Substitutions in a nanobody against an Olsenella FeoA-like protein

The target is the ferrous iron transporter FeoA-like domain-containing protein from Olsenella.

Target sequence: MNLSKATAGSRVRVTRLGGDMRQLSRLASVGVIPGSVLQVRRNDRRRPLLVFSRDTLLALGRRGCDDIQVEEVSA

Starting nanobody, numbered sequentially: QLQLVESGGGLVQAGGSLRLSCTASGSVFSMGWFRQGPGKEREFVAYITWSDGVTYYADSVKGRFTISRDNAKNTLYLQMNSLKSEDTAVYYCAAVSDDPDLGNPVWGKGTRVTVSS

Backbone model:
């Protein structure tokens, strides 16, 4: 599923990255690569998506989240 | 803990080739290469998902670099052909564990590649 649809409070693993190469490089530099596990802190479908990547809080623009494929993972 | 050991860096003339290797100490979901040139930020080079072999390449290296893996040896390779001076950098291996509780990237110490004209 797209990361933009992930439920607040869930954990997701990145399965595939789309978008252009600048976006891929920026995401990789902040630790978002295939296999990364993110904890969704906030997703109100309006404001930027908030996720934890390990111990870092990231704000991801809504448009970029449509290009990130994820799967829900168990706690 | 997942550990990564890189090798294969060195000095090479422009137009030459090098092959980098990186061996992981445990099961991985994905592995890849990043690099940091003098005075530059670390940038993505190439990445591969382990089970299905899907590859990603930076535009600057497409057609010149080939990423591959050997599942039996748990080893990642980067074949670098037609090297240019702008490829000069410290090359870092990166991996994410197959264990979803360890979903953070792990980085190697880096191996230096210098391309002389």

All structures and binding outcomes come from computed models of the complex rather than from measurements.

The first variant changes binder Val54, which rests against target Arg16, to Arg. It is predicted to match the starting design, which remains the reference. Arg54 still touches Arg16, and repulsion between the like charges may offset any benefit of the longer side chain.

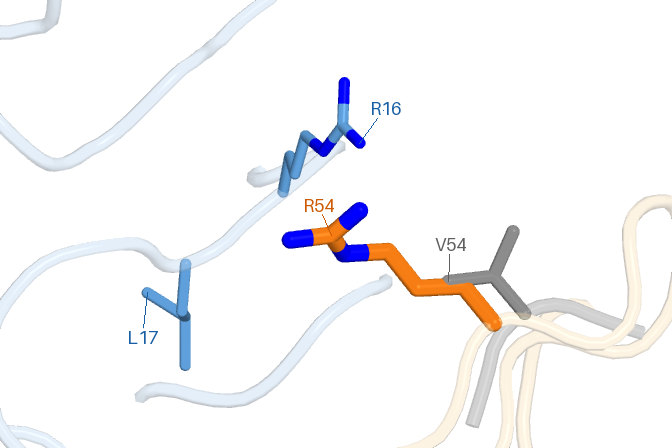
Val54 to Arg near target Arg16 and Leu17, with the old side chain gray, the new one orange and target residues blue. Throughout, dashed lines are the polar contacts of just the one model drawn; the text goes by what most predictions agree on, which may be fewer bonds.

Thr49 to Asp, Asp98 to Leu, Gly103 to Ser and Asn104 to Phe alter binder residues that contact target Pro34, Arg13, Val37 and Arg54, respectively. The binder bearing them is predicted to underperform the reference. No reliable pose emerges, so the cause is unresolved.

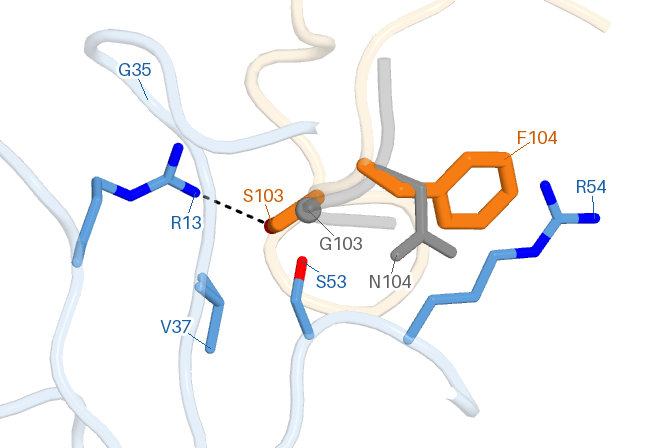
Gly103 to Ser and Asn104 to Phe, with target Val37, Ser53 and Arg54.

Val54 to Phe places an aromatic ring at the contact with target Arg16. Versus the reference, it is predicted to bind better and is carried forward. Phe54 keeps the contact, plausibly giving the arginine a broader surface, while binder Tyr47 gains a hydrogen bond to the backbone of target Leu17.

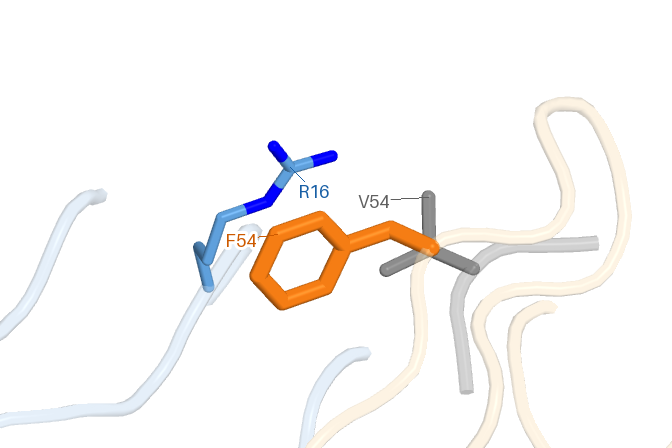
Val54 to Phe beside target Arg16.

Phe29 to Tyr is paired with Val96 to His. Phe29 lies against target Arg13, Thr15, Pro34 and Gly35, and Val96 against Ile33 and Gly35. The predicted effect is much stronger binding, and both substitutions enter the reference. Tyr29 keeps the same partners, while His96 adds target Ser36 and a hydrogen bond to the Gly35 backbone. That bond may help, but neither substitution is tested alone.

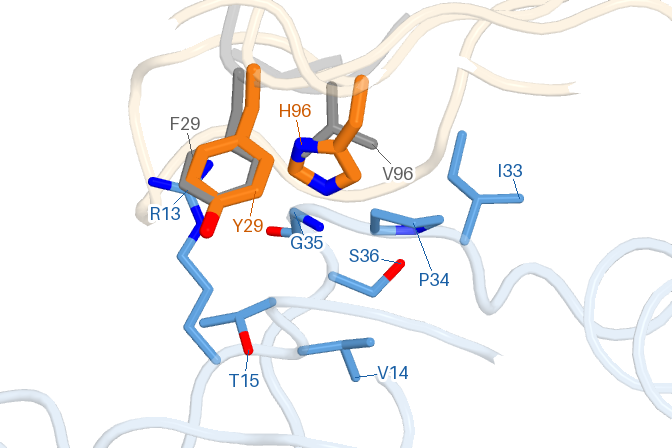
Phe29 to Tyr and Val96 to His, with target Arg13, Thr15 and Ile33 through Ser36.

The next variant combines Tyr56 to Phe, His96 to Thr, Asp98 to Glu and Pro100 to Arg. Tyr56 and His96 hydrogen-bond to the target backbone at Gly19 and Gly35, and the other two contact target Arg13. This variant is a weaker predicted binder. Both bonds to the glycines disappear, which may outweigh a new Thr96 bond to target Pro34. Arg100 pairs with target Glu71 but also approaches the like-charged Arg13.

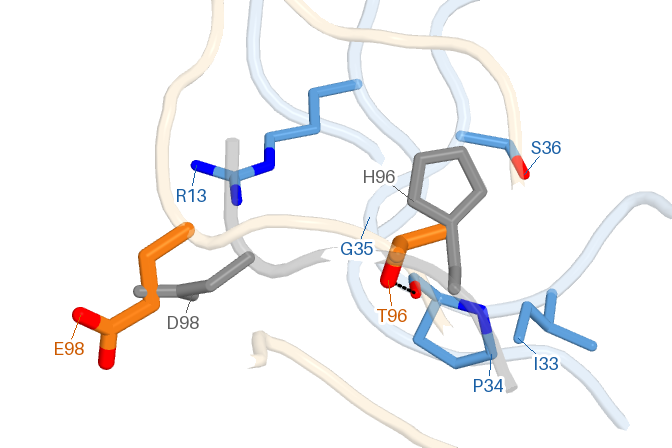
His96 to Thr and Asp98 to Glu, with target Arg13, Pro34 and Gly35.

Leu102 to Asp changes a binder residue with no persistent target contact. In the model, it looks like a much worse binder than the reference. Asp102 also finds no steady partner, and packing shifts around target Met21 and Leu24 do not clearly explain the loss.

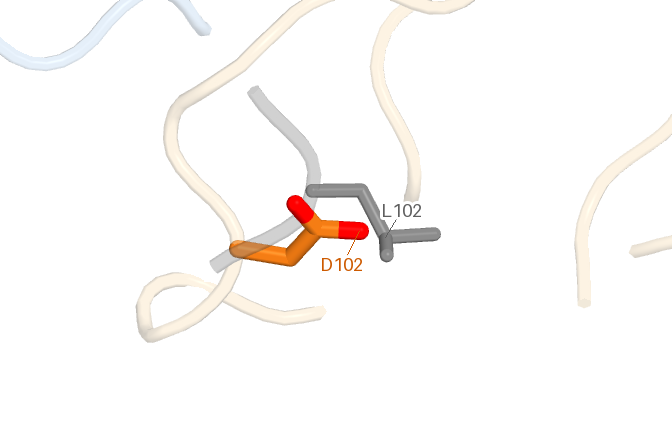
Leu102 to Asp, with no target residue near enough to draw.

Tyr29 to Glu removes the ring lying across target Arg13, Thr15, Pro34 and Gly35. This binder is predicted to underperform the reference by a wide margin. Its pose is uncertain, but a flexible, charged side chain probably cannot replace the aromatic packing, even near an arginine.

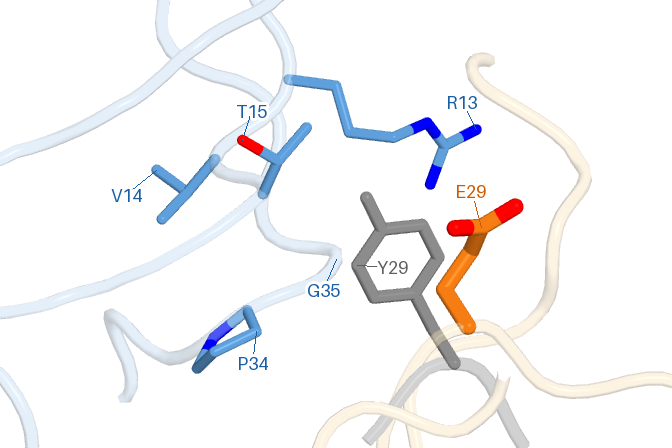
Tyr29 to Glu, with target Arg13, Thr15, Pro34 and Gly35.

Phe54 to Arg, His96 to Ile, Ser97 to Glu and Pro105 to Leu come together. Phe54 touches target Arg16, Ser97 bonds through its backbone to Arg13, and His96 and Pro105 meet the target loop around Ile33. The binder bearing these substitutions falls far below the reference in the prediction. Without a dependable pose, no single change can be blamed.

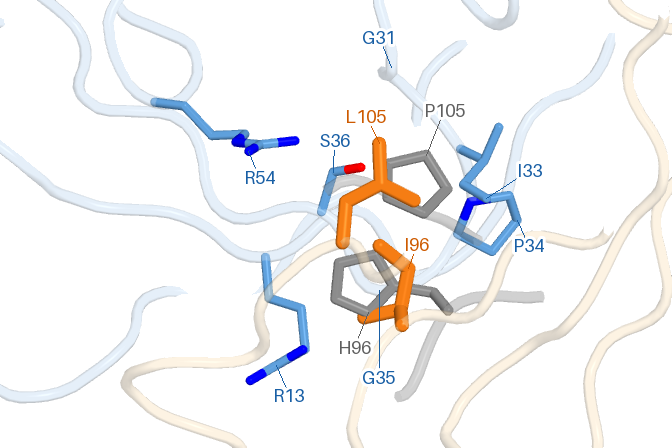
His96 to Ile and Pro105 to Leu, with target Gly31, Ile33 and Gly35.

Ala95 to Gly and Pro100 to Met replace a residue that grazes target Ile33 and one that rests on target Arg13. Versus the reference, the variant is expected to bind about equally well and is not retained. Met100 additionally reaches target Val37 and Val73, but binder Asp101 loses its salt bridge to Arg11, so gains and losses may cancel.

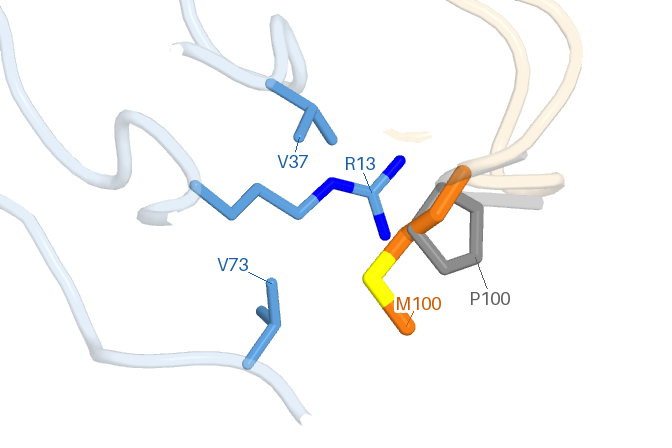
Pro100 to Met, with target Arg13, Val37 and Val73.

Thr49 to Ile, Ser97 to Glu, Asp99 to Ser and Leu102 to Asp are combined. Thr49 brushes target Thr15 and Pro34, Ser97 bonds to Arg13, Asp99 grazes that arginine, and Leu102 has no steady partner. The predicted effect is stronger binding, and all four enter the reference. Ile49 packs against target Pro34, while Glu97 and Ser99 make no lasting contact. Asp102 now forms a salt bridge with target Arg11 and touches Val37. Because Asp102 alone is strongly unfavorable, its effect apparently depends on the accompanying substitutions.

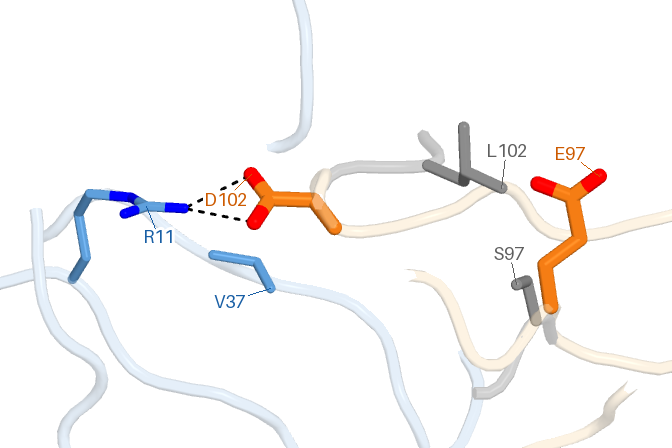
Leu102 to Asp and Ser97 to Glu, with target Arg11 and Val37.

Phe54 to Arg and Pro105 to Leu alter the contacts with target Arg16 and with Gly31 and Ile33, respectively. The variant is a far weaker predicted binder and has no well-defined pose. Arg54 earlier only matched valine, so losing the ring probably contributes, and removing proline may also loosen the binder loop.

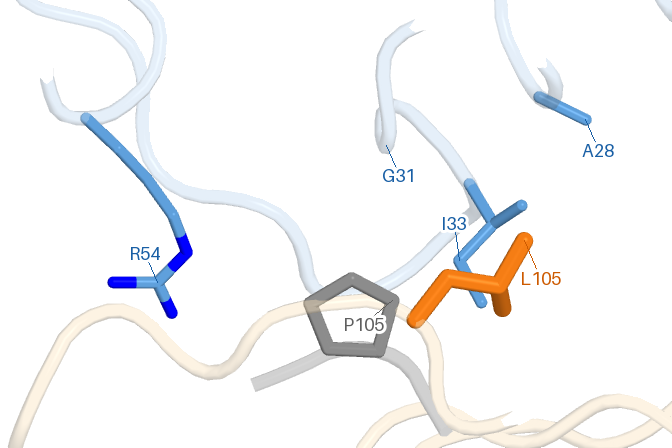
Pro105 to Leu, overlaid on the reference pose near target Gly31 and Ile33.

The following variant carries Tyr47 to Asp, His96 to Phe, Asp102 to Lys and Asn104 to Gln. On the target, Tyr47 contacts Leu17, Leu24 and Pro34, His96 meets the Gly35 region, Asp102 pairs with Arg11, and Asn104 bonds to Arg54. Computationally, it looks like a much worse binder. It cannot be placed reliably, although lost tyrosine packing and a lysine facing Arg11 are plausible causes.

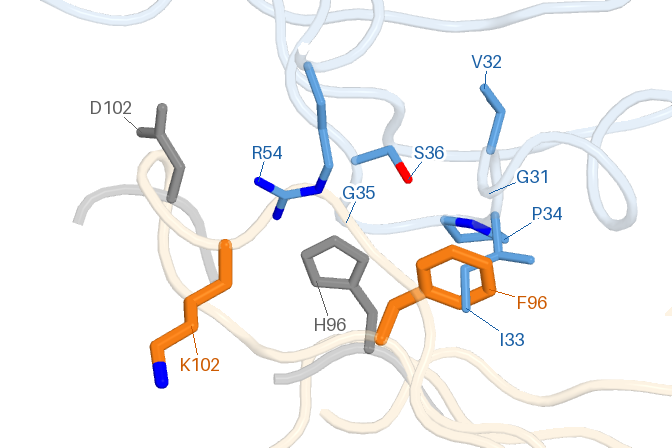
His96 to Phe and Asp102 to Lys, overlaid on the reference pose with target Gly31 through Ser36.

Tyr29 to Glu and Asn104 to Asp replace the ring beside target Arg13 and Pro34 and the amide bonded to target Arg54. This binder is predicted to trail the reference badly. No clear pose results, as with Glu29 alone, so that substitution may be sufficient to explain the loss.

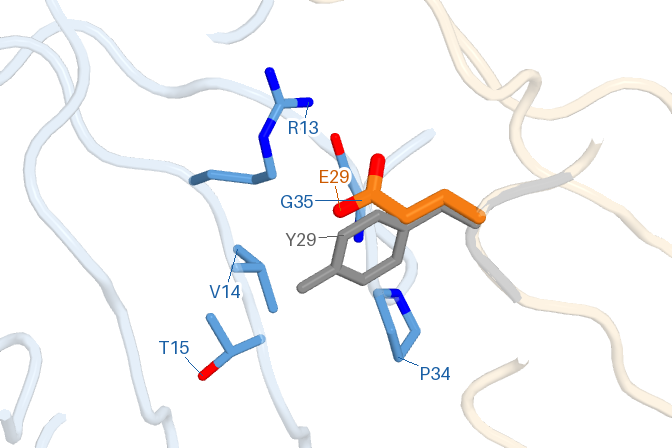
Tyr29 to Glu, overlaid on the reference pose with target Arg13, Thr15 and Pro34.

Tyr29 to Phe and His96 to Val restore the starting residues at two positions touching target Gly35. The binder bearing them performs far worse than the reference in the model. Phe29 keeps its partners, but Val96 misses target Ser36, and binder Asp102 loses target Arg11 and Val37. This supports the Tyr29 and His96 pair without separating their roles.

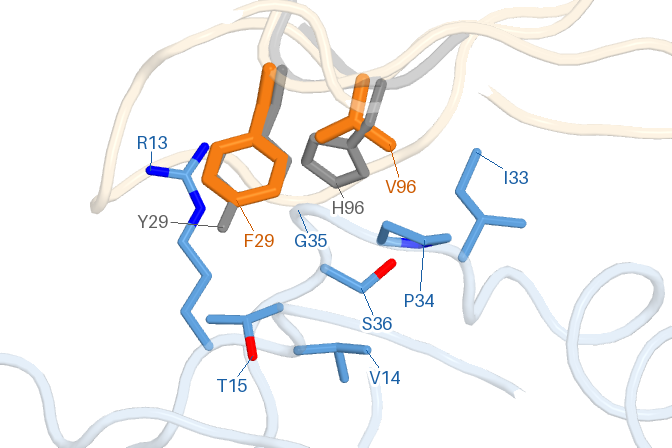
Tyr29 to Phe and His96 to Val, with target Arg13 and Ile33 through Ser36.

Tyr47 to Ile and Phe54 to Gln remove the rings contacting target Leu17, Leu24 and Pro34, and Arg16, respectively. Versus the reference, the variant is predicted to bind much worse. Ile47 touches only target Ile33, and binder Tyr56 shifts its hydrogen bond from target Gly19 to Leu17. Gln54 bonds to Arg16, which apparently does not compensate for the lost aromatic contacts.

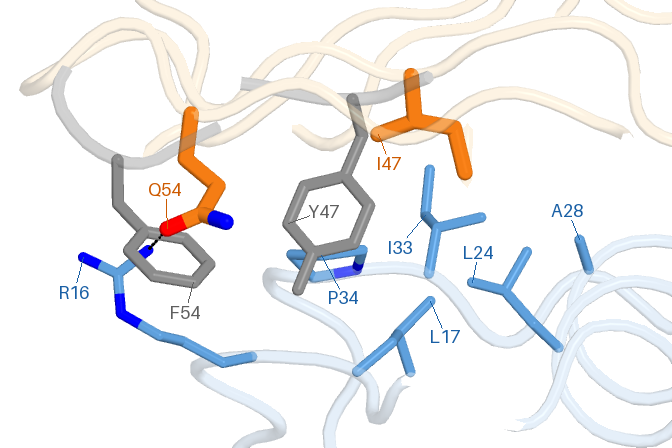
Tyr47 to Ile and Phe54 to Gln, with target Arg16, Leu17, Leu24 and Ile33.

Tyr29 to Leu and Ser30 to His change neighbors that both touch target Pro34, with Ser30 also bonding to its backbone. The expected effect is much weaker binding. The model settles on no reliable pose, perhaps because leucine covers less surface or histidine crowds a site suited to serine.

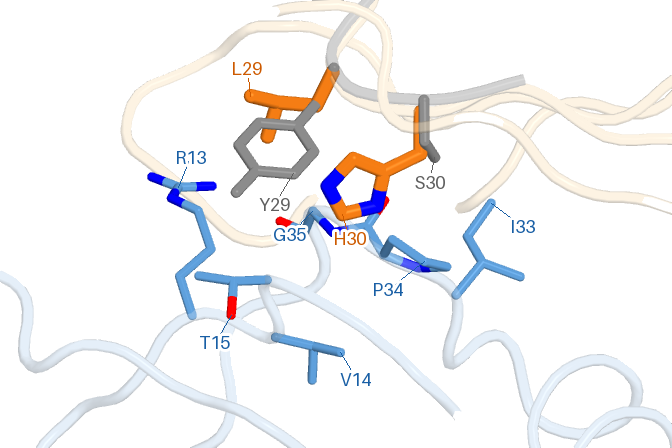
Tyr29 to Leu and Ser30 to His, with target Thr15, Pro34 and Gly35.

Phe54 to Arg is next combined with Tyr56 to Asn. Phe54 rests on target Arg16, while Tyr56 touches Gly18 and Leu24 and bonds to Gly19. The variant is a much weaker predicted binder. Arg54 makes no steady contact, and binder Asp52 loses its salt bridge to Arg16. Asn56 bonds to the target Leu17 backbone but seems too short to reproduce the tyrosine's packing.

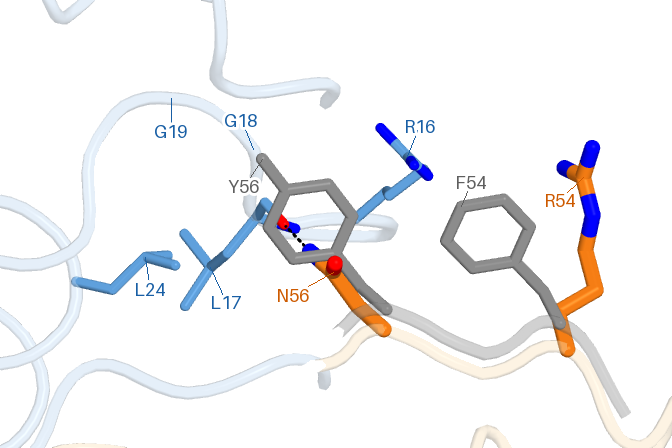
Phe54 to Arg and Tyr56 to Asn, with target Arg16 through Gly19 and Leu24.

Asn104 to Glu replaces the amide that hydrogen-bonds to target Arg54. In the prediction, it looks like a worse binder than the reference. Glu104 touches the arginine without a hydrogen bond or salt bridge, suggesting that geometry matters more here than opposite charge.

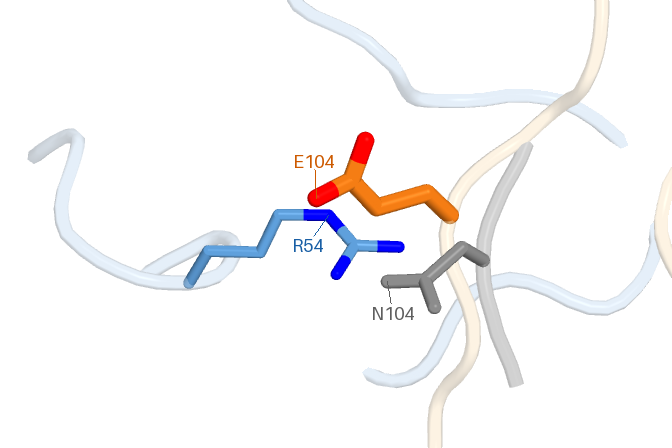
Asn104 to Glu beside target Arg54.

The best design carries Phe29 to Tyr, Thr49 to Ile, Val54 to Phe, Val96 to His, Ser97 to Glu, Asp99 to Ser and Leu102 to Asp. It is predicted to bind far better than the starting nanobody, with a confidently modelled interface.

Final sequence: QLQLVESGGGLVQAGGSLRLSCTASGSVYSMGWFRQGPGKEREFVAYIIWSDGFTYYADSVKGRFTISRDNAKNTLYLQMNSLKSEDTAVYYCAAHEDSPDDGNPVWGKGTRVTVSS

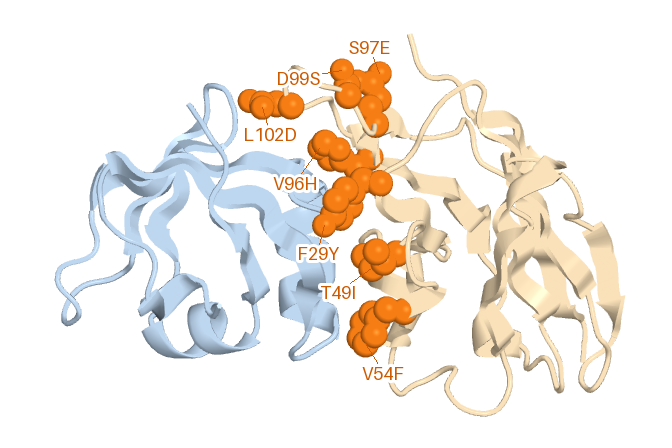
The final complex, with the target pale blue, the binder pale orange and substituted side chains as orange spheres.

The predictions favor a binder that covers target Ile33 through Ser36 with rings and small polar groups: Tyr29 and His96 together, Ser30 bonding to the Pro34 backbone, and Ile49 and Pro105 adding nonpolar contact. Around target Arg16 through Leu24, they favor binder Phe54 against the arginine, and Tyr47 and Tyr56, which combine packing with hydrogen bonds to the target backbone. Binder Asn104 suits target Arg54, while Asp102 pairs with target Arg11 only in designs that also carry Ile49, Glu97 and Ser99. The predictions disfavor replacing the interface aromatics with charged or smaller side chains, and adding an acid merely because a target arginine is nearby, as at binder positions 29 and 104.